Researcher: The target is a TonB C-terminal domain-containing protein from Xanthomonadaceae: MPMQGQMPPPRYPSAALRRGDAGDVVVRVDVDAAGNPGGVTLVQRSGSRDLDRAAMEAVRHWRFHPAQRNGQPIAGSLDIPFEFKPAQ

The starting design is a 90-residue minibinder: SQKAYEAAFANGKMNEPKKKFVAQMPEALKKEAADNFSNLIRVANEQLEEEKDEKDKKLLRKYYAMQFAELVEKYKAKKKEVLAEEAAAQ

Here is the predicted structure of the unmutated complex.
């Protein structure tokens, strides 16, 4: 449902990079019938608040294809995984 | 690596990929590839412009250089898949 090419990557926070924070985040995003992101919640935390916030913020800049019901766009939600790899 | 860094950065800023790399993509991939590189370059350069600590800038450049290299390898692989699919469809 995310639009190809409309998924800017999350910023890797400098403080998290210095500490060597890494991990996986899963973010749930509510998508309205026009394809705009709305509510954003954490489904899986990485163990780093900075990485979790970075993933949530990235999704706010994404564009989506709305869900469909009988050919009509409707609101929906989806879970988006992010992987933050160590800089080593 | 040093090679990854030199491919991605000049004068402390992330560069666009070589013009031929995007131009030689199958038409189905051209817009997607261009947009993904543009997004990575914008995110990296905006963050580097904001960052004032030179040690942090160096860490960020290393991280984003590896992201750039991964994106290059991703599109090399996608190009190969698309061309193989087109050949099989004939």
């Amino acid at each position: 449902m995310p639009m190809q090419g409309q998924m800017p990557p999350p910023r890797y926070p400098s403080a998290a990079l210095r500490r060597g924070d890494a991990g996986d985040v899963v973010v749930r995003v509510d998508v309205d019938a026009a394809g705009n992101p709305g509510g954003v919640t954490l489904v899986q935390r990485s163990g780093s608040r900075d990485l979790d916030r970075a993933a949530m913020e990235a999704v706010r800049h994404w564009r989506f294809h709305p869900a469909q019901r009988n050919g009509q766009p409707i609101a929906g939600s989806l879970d988006i995984p992010f992987e933050f790899k160590p800089a080593q | 690596s040093q090679k990854a860094y030199e491919a991605a950065f000049a004068n402390g800023k992330m560069n666009e990929p070589k013009k031929k790399f995007v131009a030689q993509m199958p038409e189905a991939l051209k817009k997607e590839a261009a947009d993904n590189f543009s997004n990575l370059i914008r995110v990296a350069n905006e963050q580097l412009e904001e960052e004032k600590d030179e040690k942090d800038k160096k860490l960020l450049r290393k991280y984003y250089a590896m992201q750039f290299a991964e994106l290059v390898e991703k599109y090399k692989a996608k190009k190969k898949e698309v061309l193989a699919e087109e050949a099989a469809a004939q």

Where do they meet?

Modeller: Mainly along binder helices 3 and 4, which face the target's loop from Gln4 to Tyr12, its helical residues Ser14, Leu17 and Arg18, and its tail around Lys85. All structures and outcomes here are computed, with no experimental confirmation.

Researcher: The first candidate has phenylalanine in place of Glu32, which touches target Gln4, and aspartate in place of Glu70, which forms a salt bridge with target Lys85. What happens?

Modeller: Computed binding holds level, and the starting design remains the parent, the one we build on. Both contacts persist, with the shorter acid still reaching the lysine.

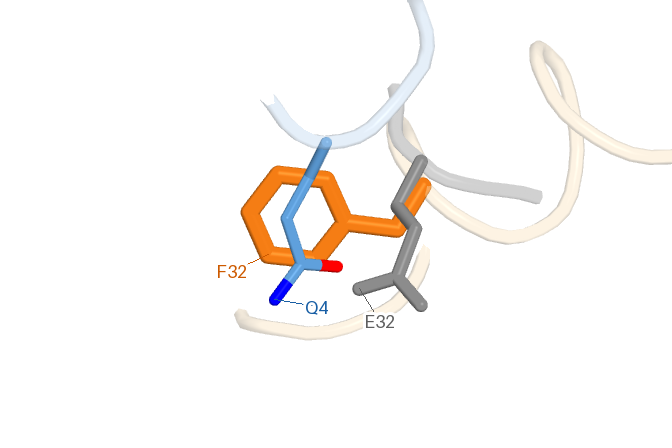
Phenylalanine in place of Glu32 near target Gln4, with the old side chain gray, the new one orange and target residues blue. Here and below, any dashes link polar atoms that lie close in one sampled model; the text counts only contacts that most of the models share.

Researcher: What about phenylalanine in place of Tyr63, which lies against target Tyr12 from helix 4?

Modeller: It underperforms in silico. No reliable bound arrangement emerges, so contacts cannot explain the cost of removing the hydroxyl.

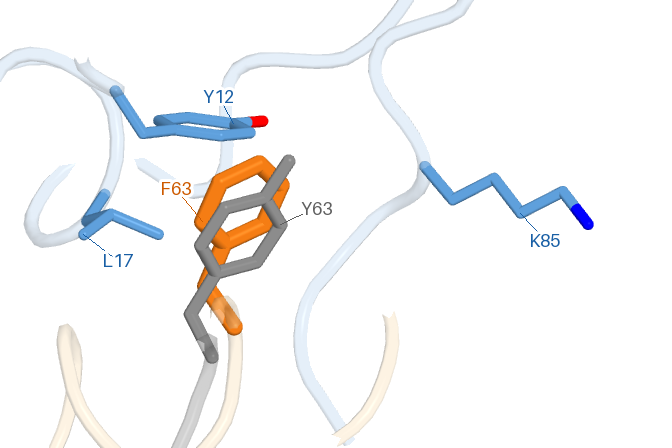
Phenylalanine in place of Tyr63, with target Tyr12, Leu17 and Lys85.

Researcher: And valine in place of that same Tyr63?

Modeller: Computed binding goes up sharply, and this becomes the parent. Valine keeps the contact with target Tyr12 and adds Leu17. A compact, branched hydrophobic group probably fits between them better than a ring.

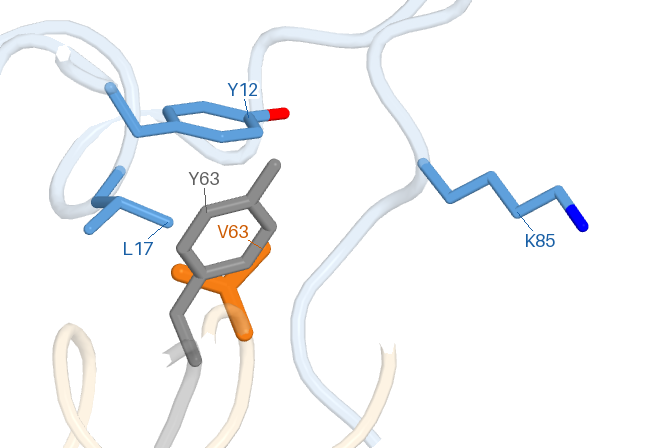
Valine in place of Tyr63, with target Tyr12, Leu17 and Lys85.

Researcher: Next is alanine in place of Val63, beside target Tyr12 and Leu17, with threonine in place of Asp35, beside target Gly5.

Modeller: This candidate underperforms in silico. Both positions keep their partners, and binder Lys62 gains a hydrogen bond to the backbone of target Gln88. Alanine may fill the space too sparsely, though the two substitutions are not separated here.

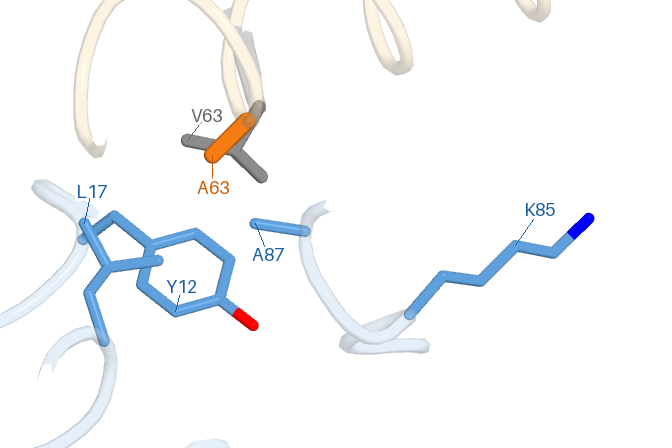
Alanine in place of Val63, with target Tyr12, Leu17, Lys85 and Ala87.

Researcher: How about isoleucine in place of Leu60, a helix 4 residue touching target Leu17?

Modeller: It outperforms the parent in silico and is carried forward. Isoleucine still meets target Leu17, while binder Lys62 now touches target Ala87. Branching nearer the backbone may adjust how the helix sits.

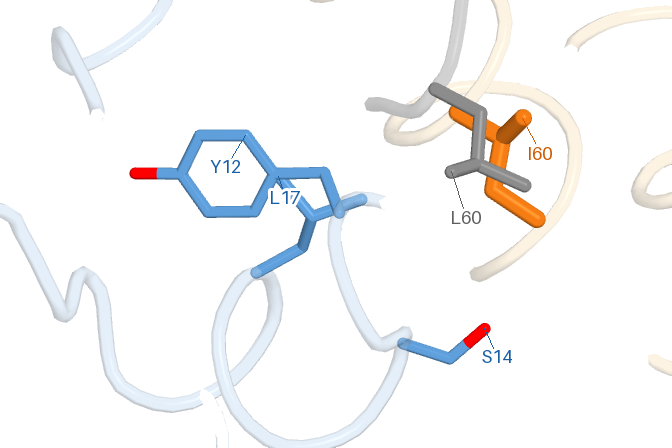
Isoleucine in place of Leu60, with target Tyr12, Ser14 and Leu17.

Researcher: Now asparagine in place of Asp35, by target Gly5, and tyrosine in place of Val63, which in this parent touches target Tyr12, Leu17 and Ala87.

Modeller: Computed binding goes down. Both positions retain their partners and binder Asp56 picks up target Ser14, but binder Ile60 and Met66 lose target Leu17 and Lys85, respectively. The ring may be displacing its neighbours.

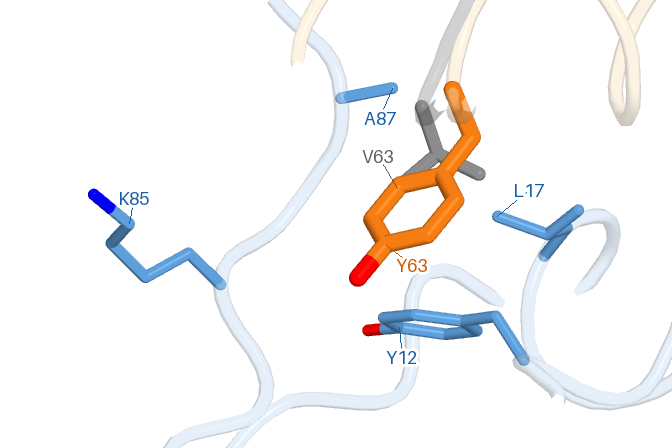
Tyrosine in place of Val63, with target Tyr12, Leu17, Lys85 and Ala87.

Researcher: What of glutamate in place of Leu83, farther along helix 4 with no lasting target contact?

Modeller: Computed binding is essentially unchanged, so the parent stays. Glutamate also sits clear of the target, which probably explains it.

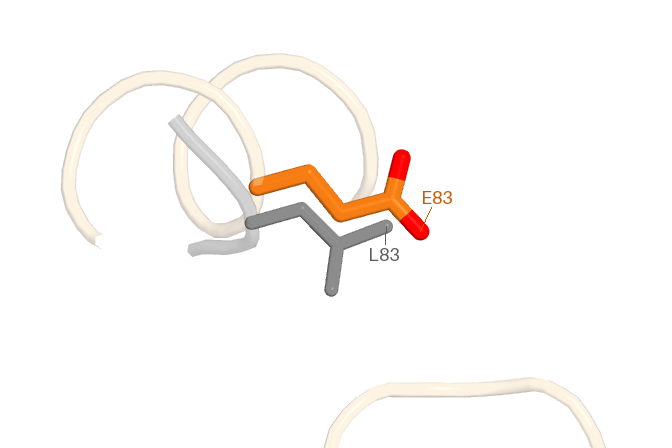
Glutamate in place of Leu83, with no target residue near enough to draw.

Researcher: And tyrosine in place of Val63 alone, against target Tyr12, Leu17 and Ala87?

Modeller: It underperforms in silico, with the same contacts gained and lost as when paired with Asn35. Tyrosine is therefore enough to cause a drop, consistent with crowding.

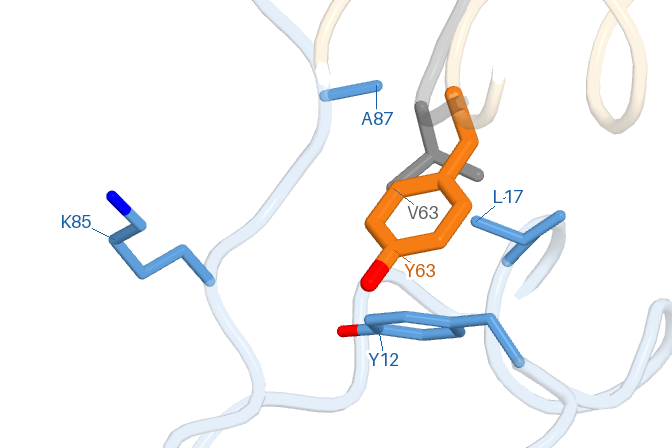
Tyrosine in place of Val63, among target Tyr12, Leu17, Lys85 and Ala87.

Researcher: Another candidate has tryptophan in place of Gln47 and valine in place of Lys62. The glutamine, on helix 3, rests against target Arg11 and hydrogen bonds to the backbone of target Tyr12. The lysine touches target Ala87.

Modeller: Computed binding goes down steeply, and the binder cannot be placed with confidence. A bulky indole may be unable to reproduce glutamine's hydrogen bond, but valine could contribute too.

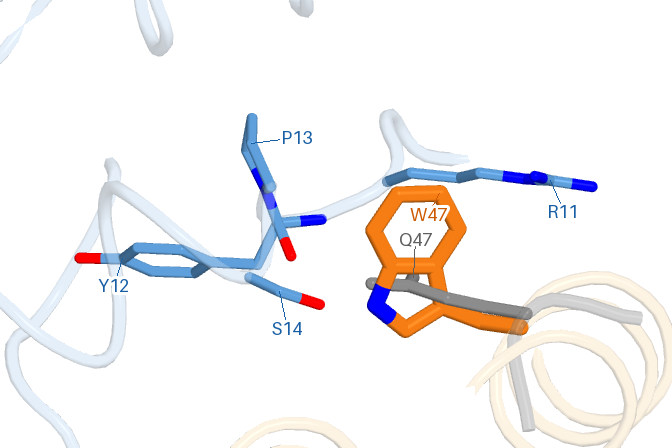
Tryptophan in place of Gln47, with target Arg11, Tyr12, Pro13 and Ser14.

Researcher: What about isoleucine in place of Asn36, which grazes target Gly5, plus glutamate in place of Asp56, which lies against target Arg18 in a salt bridge?

Modeller: The pair underperforms in silico. Ile36 has no lasting contact, Glu56 keeps the salt bridge, and binder Glu51 loses its hydrogen bond to target Ser14. The longer acid might shift the adjoining binder loop, though either substitution could be responsible.

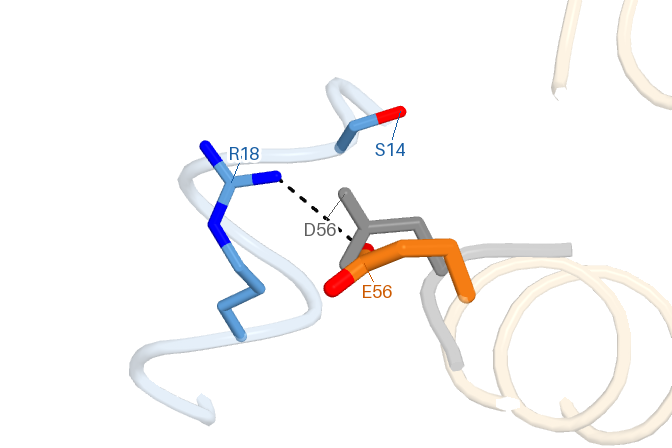
Glutamate in place of Asp56, with target Ser14 and Arg18.

Researcher: Then glutamate in place of Gln47, at target Arg11 and Tyr12, with leucine in place of Ile60, at target Leu17?

Modeller: That underperforms by a wide margin in silico, with no dependable complex to inspect. Leucine undoes an earlier gain. Glutamate, although it could attract the arginine, lacks glutamine's hydrogen bond donor, which the target backbone may need.

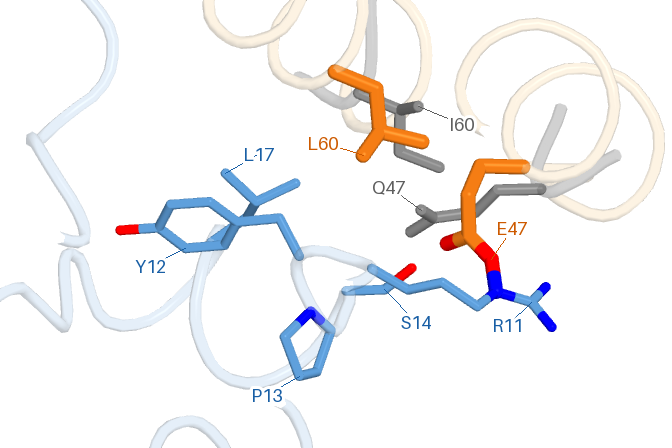
Glutamate in place of Gln47 and leucine in place of Ile60, with target Arg11, Tyr12 and Leu17.

Researcher: Take threonine in place of Asp35, next to target Gly5, and alanine in place of Lys62, next to target Ala87.

Modeller: Computed binding stays about the same, and the parent is kept. Threonine maintains its contact, while alanine only brushes target Ala87. The lysine seems dispensable here, which points toward tryptophan as the likelier problem in the candidate with Trp47 and Val62.

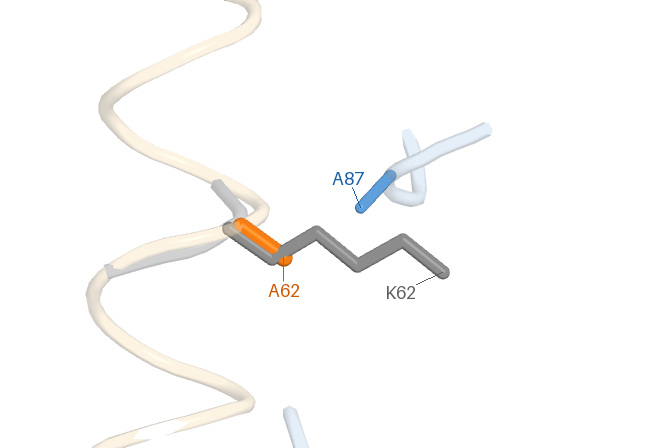
Alanine in place of Lys62, with target Ala87.

Researcher: What does tryptophan in place of Val63 do at the patch of target Tyr12, Leu17 and Ala87?

Modeller: Computed binding goes down a long way. Tryptophan touches target Tyr12 and Lys85, giving up Leu17 and Ala87. As with tyrosine, binder Asp56 gains target Ser14, while binder Ile60 and Met66 lose target Leu17 and Lys85. The site appears too tight for so large a ring.

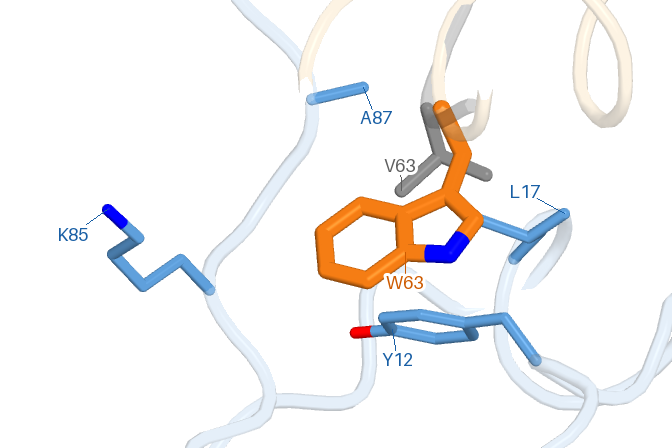
Tryptophan in place of Val63, with target Tyr12, Leu17, Lys85 and Ala87.

Researcher: Consider glycine in place of Asn36, at the edge of target Gly5, and asparagine in place of Tyr64, which hydrogen bonds to the backbone of target Tyr12.

Modeller: It underperforms in silico. Gly36 still skims target Gly5, but Asn64 has no stable partner. Binder Asp35 gains a hydrogen bond to target Gln6, and binder Asp56 meets target Ser14. Binder Leu40 takes over from Val43 on target Pro9, and binder Ile60 leaves target Leu17. Asparagine is probably too short for the backbone bond, and glycine may also loosen helix 3.

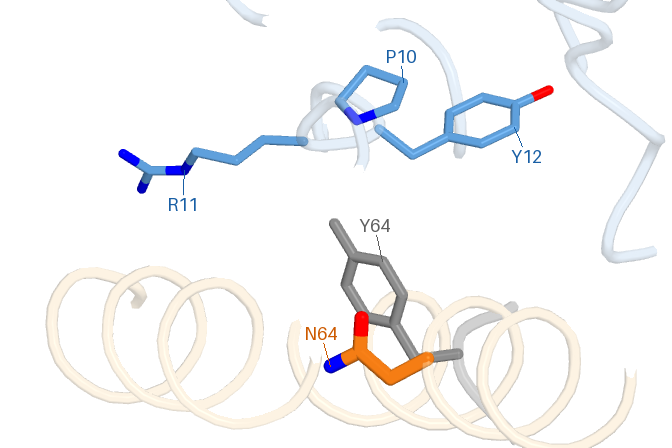
Asparagine in place of Tyr64, with target Pro10, Arg11 and Tyr12.

Researcher: Next, glutamate in place of Ala7, on helix 1 with no lasting target contact, and glutamine in place of Met66, which lies along target Lys85, Pro86 and Ala87.

Modeller: Computed binding goes up, and both substitutions enter the parent. Gln66 hydrogen bonds to the backbone of target Pro86 and Gln88, while Glu7 stays out of contact. Binder Leu40 gains target Pro9, and binder Ile60 loses target Leu17. An amide plausibly suits the tail's exposed backbone, but neither substitution appears alone, so the credit is unresolved.

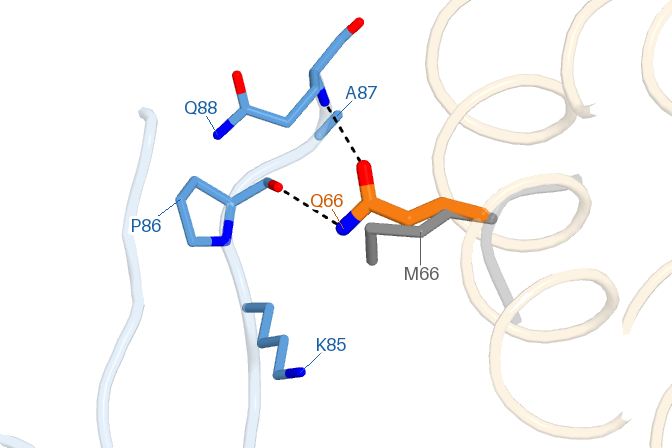
Glutamine in place of Met66, with target Lys85, Pro86, Ala87 and Gln88.

Researcher: And asparagine in place of Asp35, by target Gly5, with lysine in place of Glu49, which has no regular target partner?

Modeller: The candidate ties with the parent in silico and is set aside. Asn35 keeps the contact and Lys49 finds none, suggesting that charge matters little at these positions.

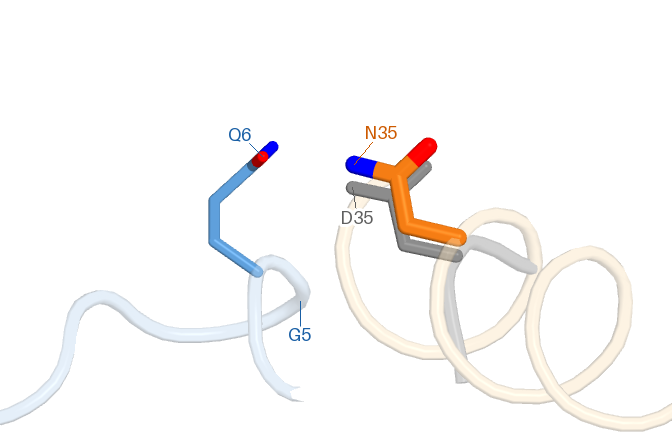
Asparagine in place of Asp35, with target Gly5 and Gln6.

Researcher: Which design is best overall?

Modeller: The one carrying Glu7, Ile60, Val63 and Gln66: SQKAYEEAFANGKMNEPKKKFVAQMPEALKKEAADNFSNLIRVANEQLEEEKDEKDKKLIRKVYAQQFAELVEKYKAKKKEVLAEEAAAQ

It far outperforms the starting design in silico, and its interface is predicted with confidence.

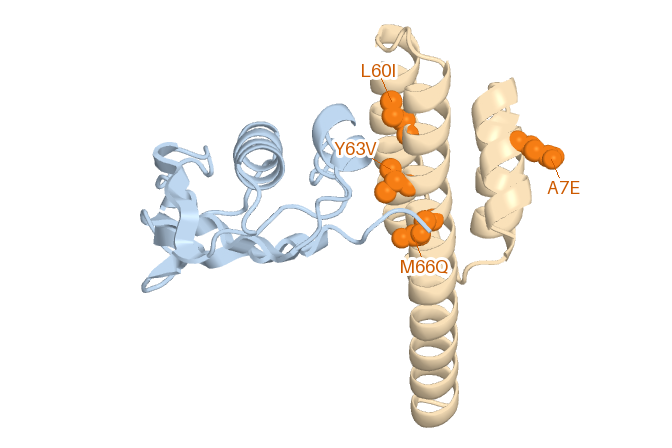
The whole final complex, with the target pale blue, the binder pale orange and side chains that differ from the start as orange spheres.

Researcher: So what does this target want from a binder?

Modeller: The predictions favor a compact hydrophobic side chain at binder position 63, valine among those tried, against target Tyr12, Leu17 and Ala87. They also favor isoleucine at 60, although its direct contact does not persist. Around these, they favor side chains that hydrogen bond to the target backbone: binder Gln47 and Tyr64 to target Tyr12, and binder Gln66 to target Pro86 and Gln88. That evidence comes from paired substitutions. Binder acids at 50, 56 and 70 pair with target Arg11, Arg18 and Lys85, though no candidate removes those charges.

The clearest thing to avoid is an aromatic ring at 63. Less certainly, the predictions disfavor alanine there, replacing Gln47, shortening Tyr64 and lengthening Asp56, with the last two confounded by substitutions at 36. Binder positions 32, 35, 49 and 83 appear tolerant of the changes tried.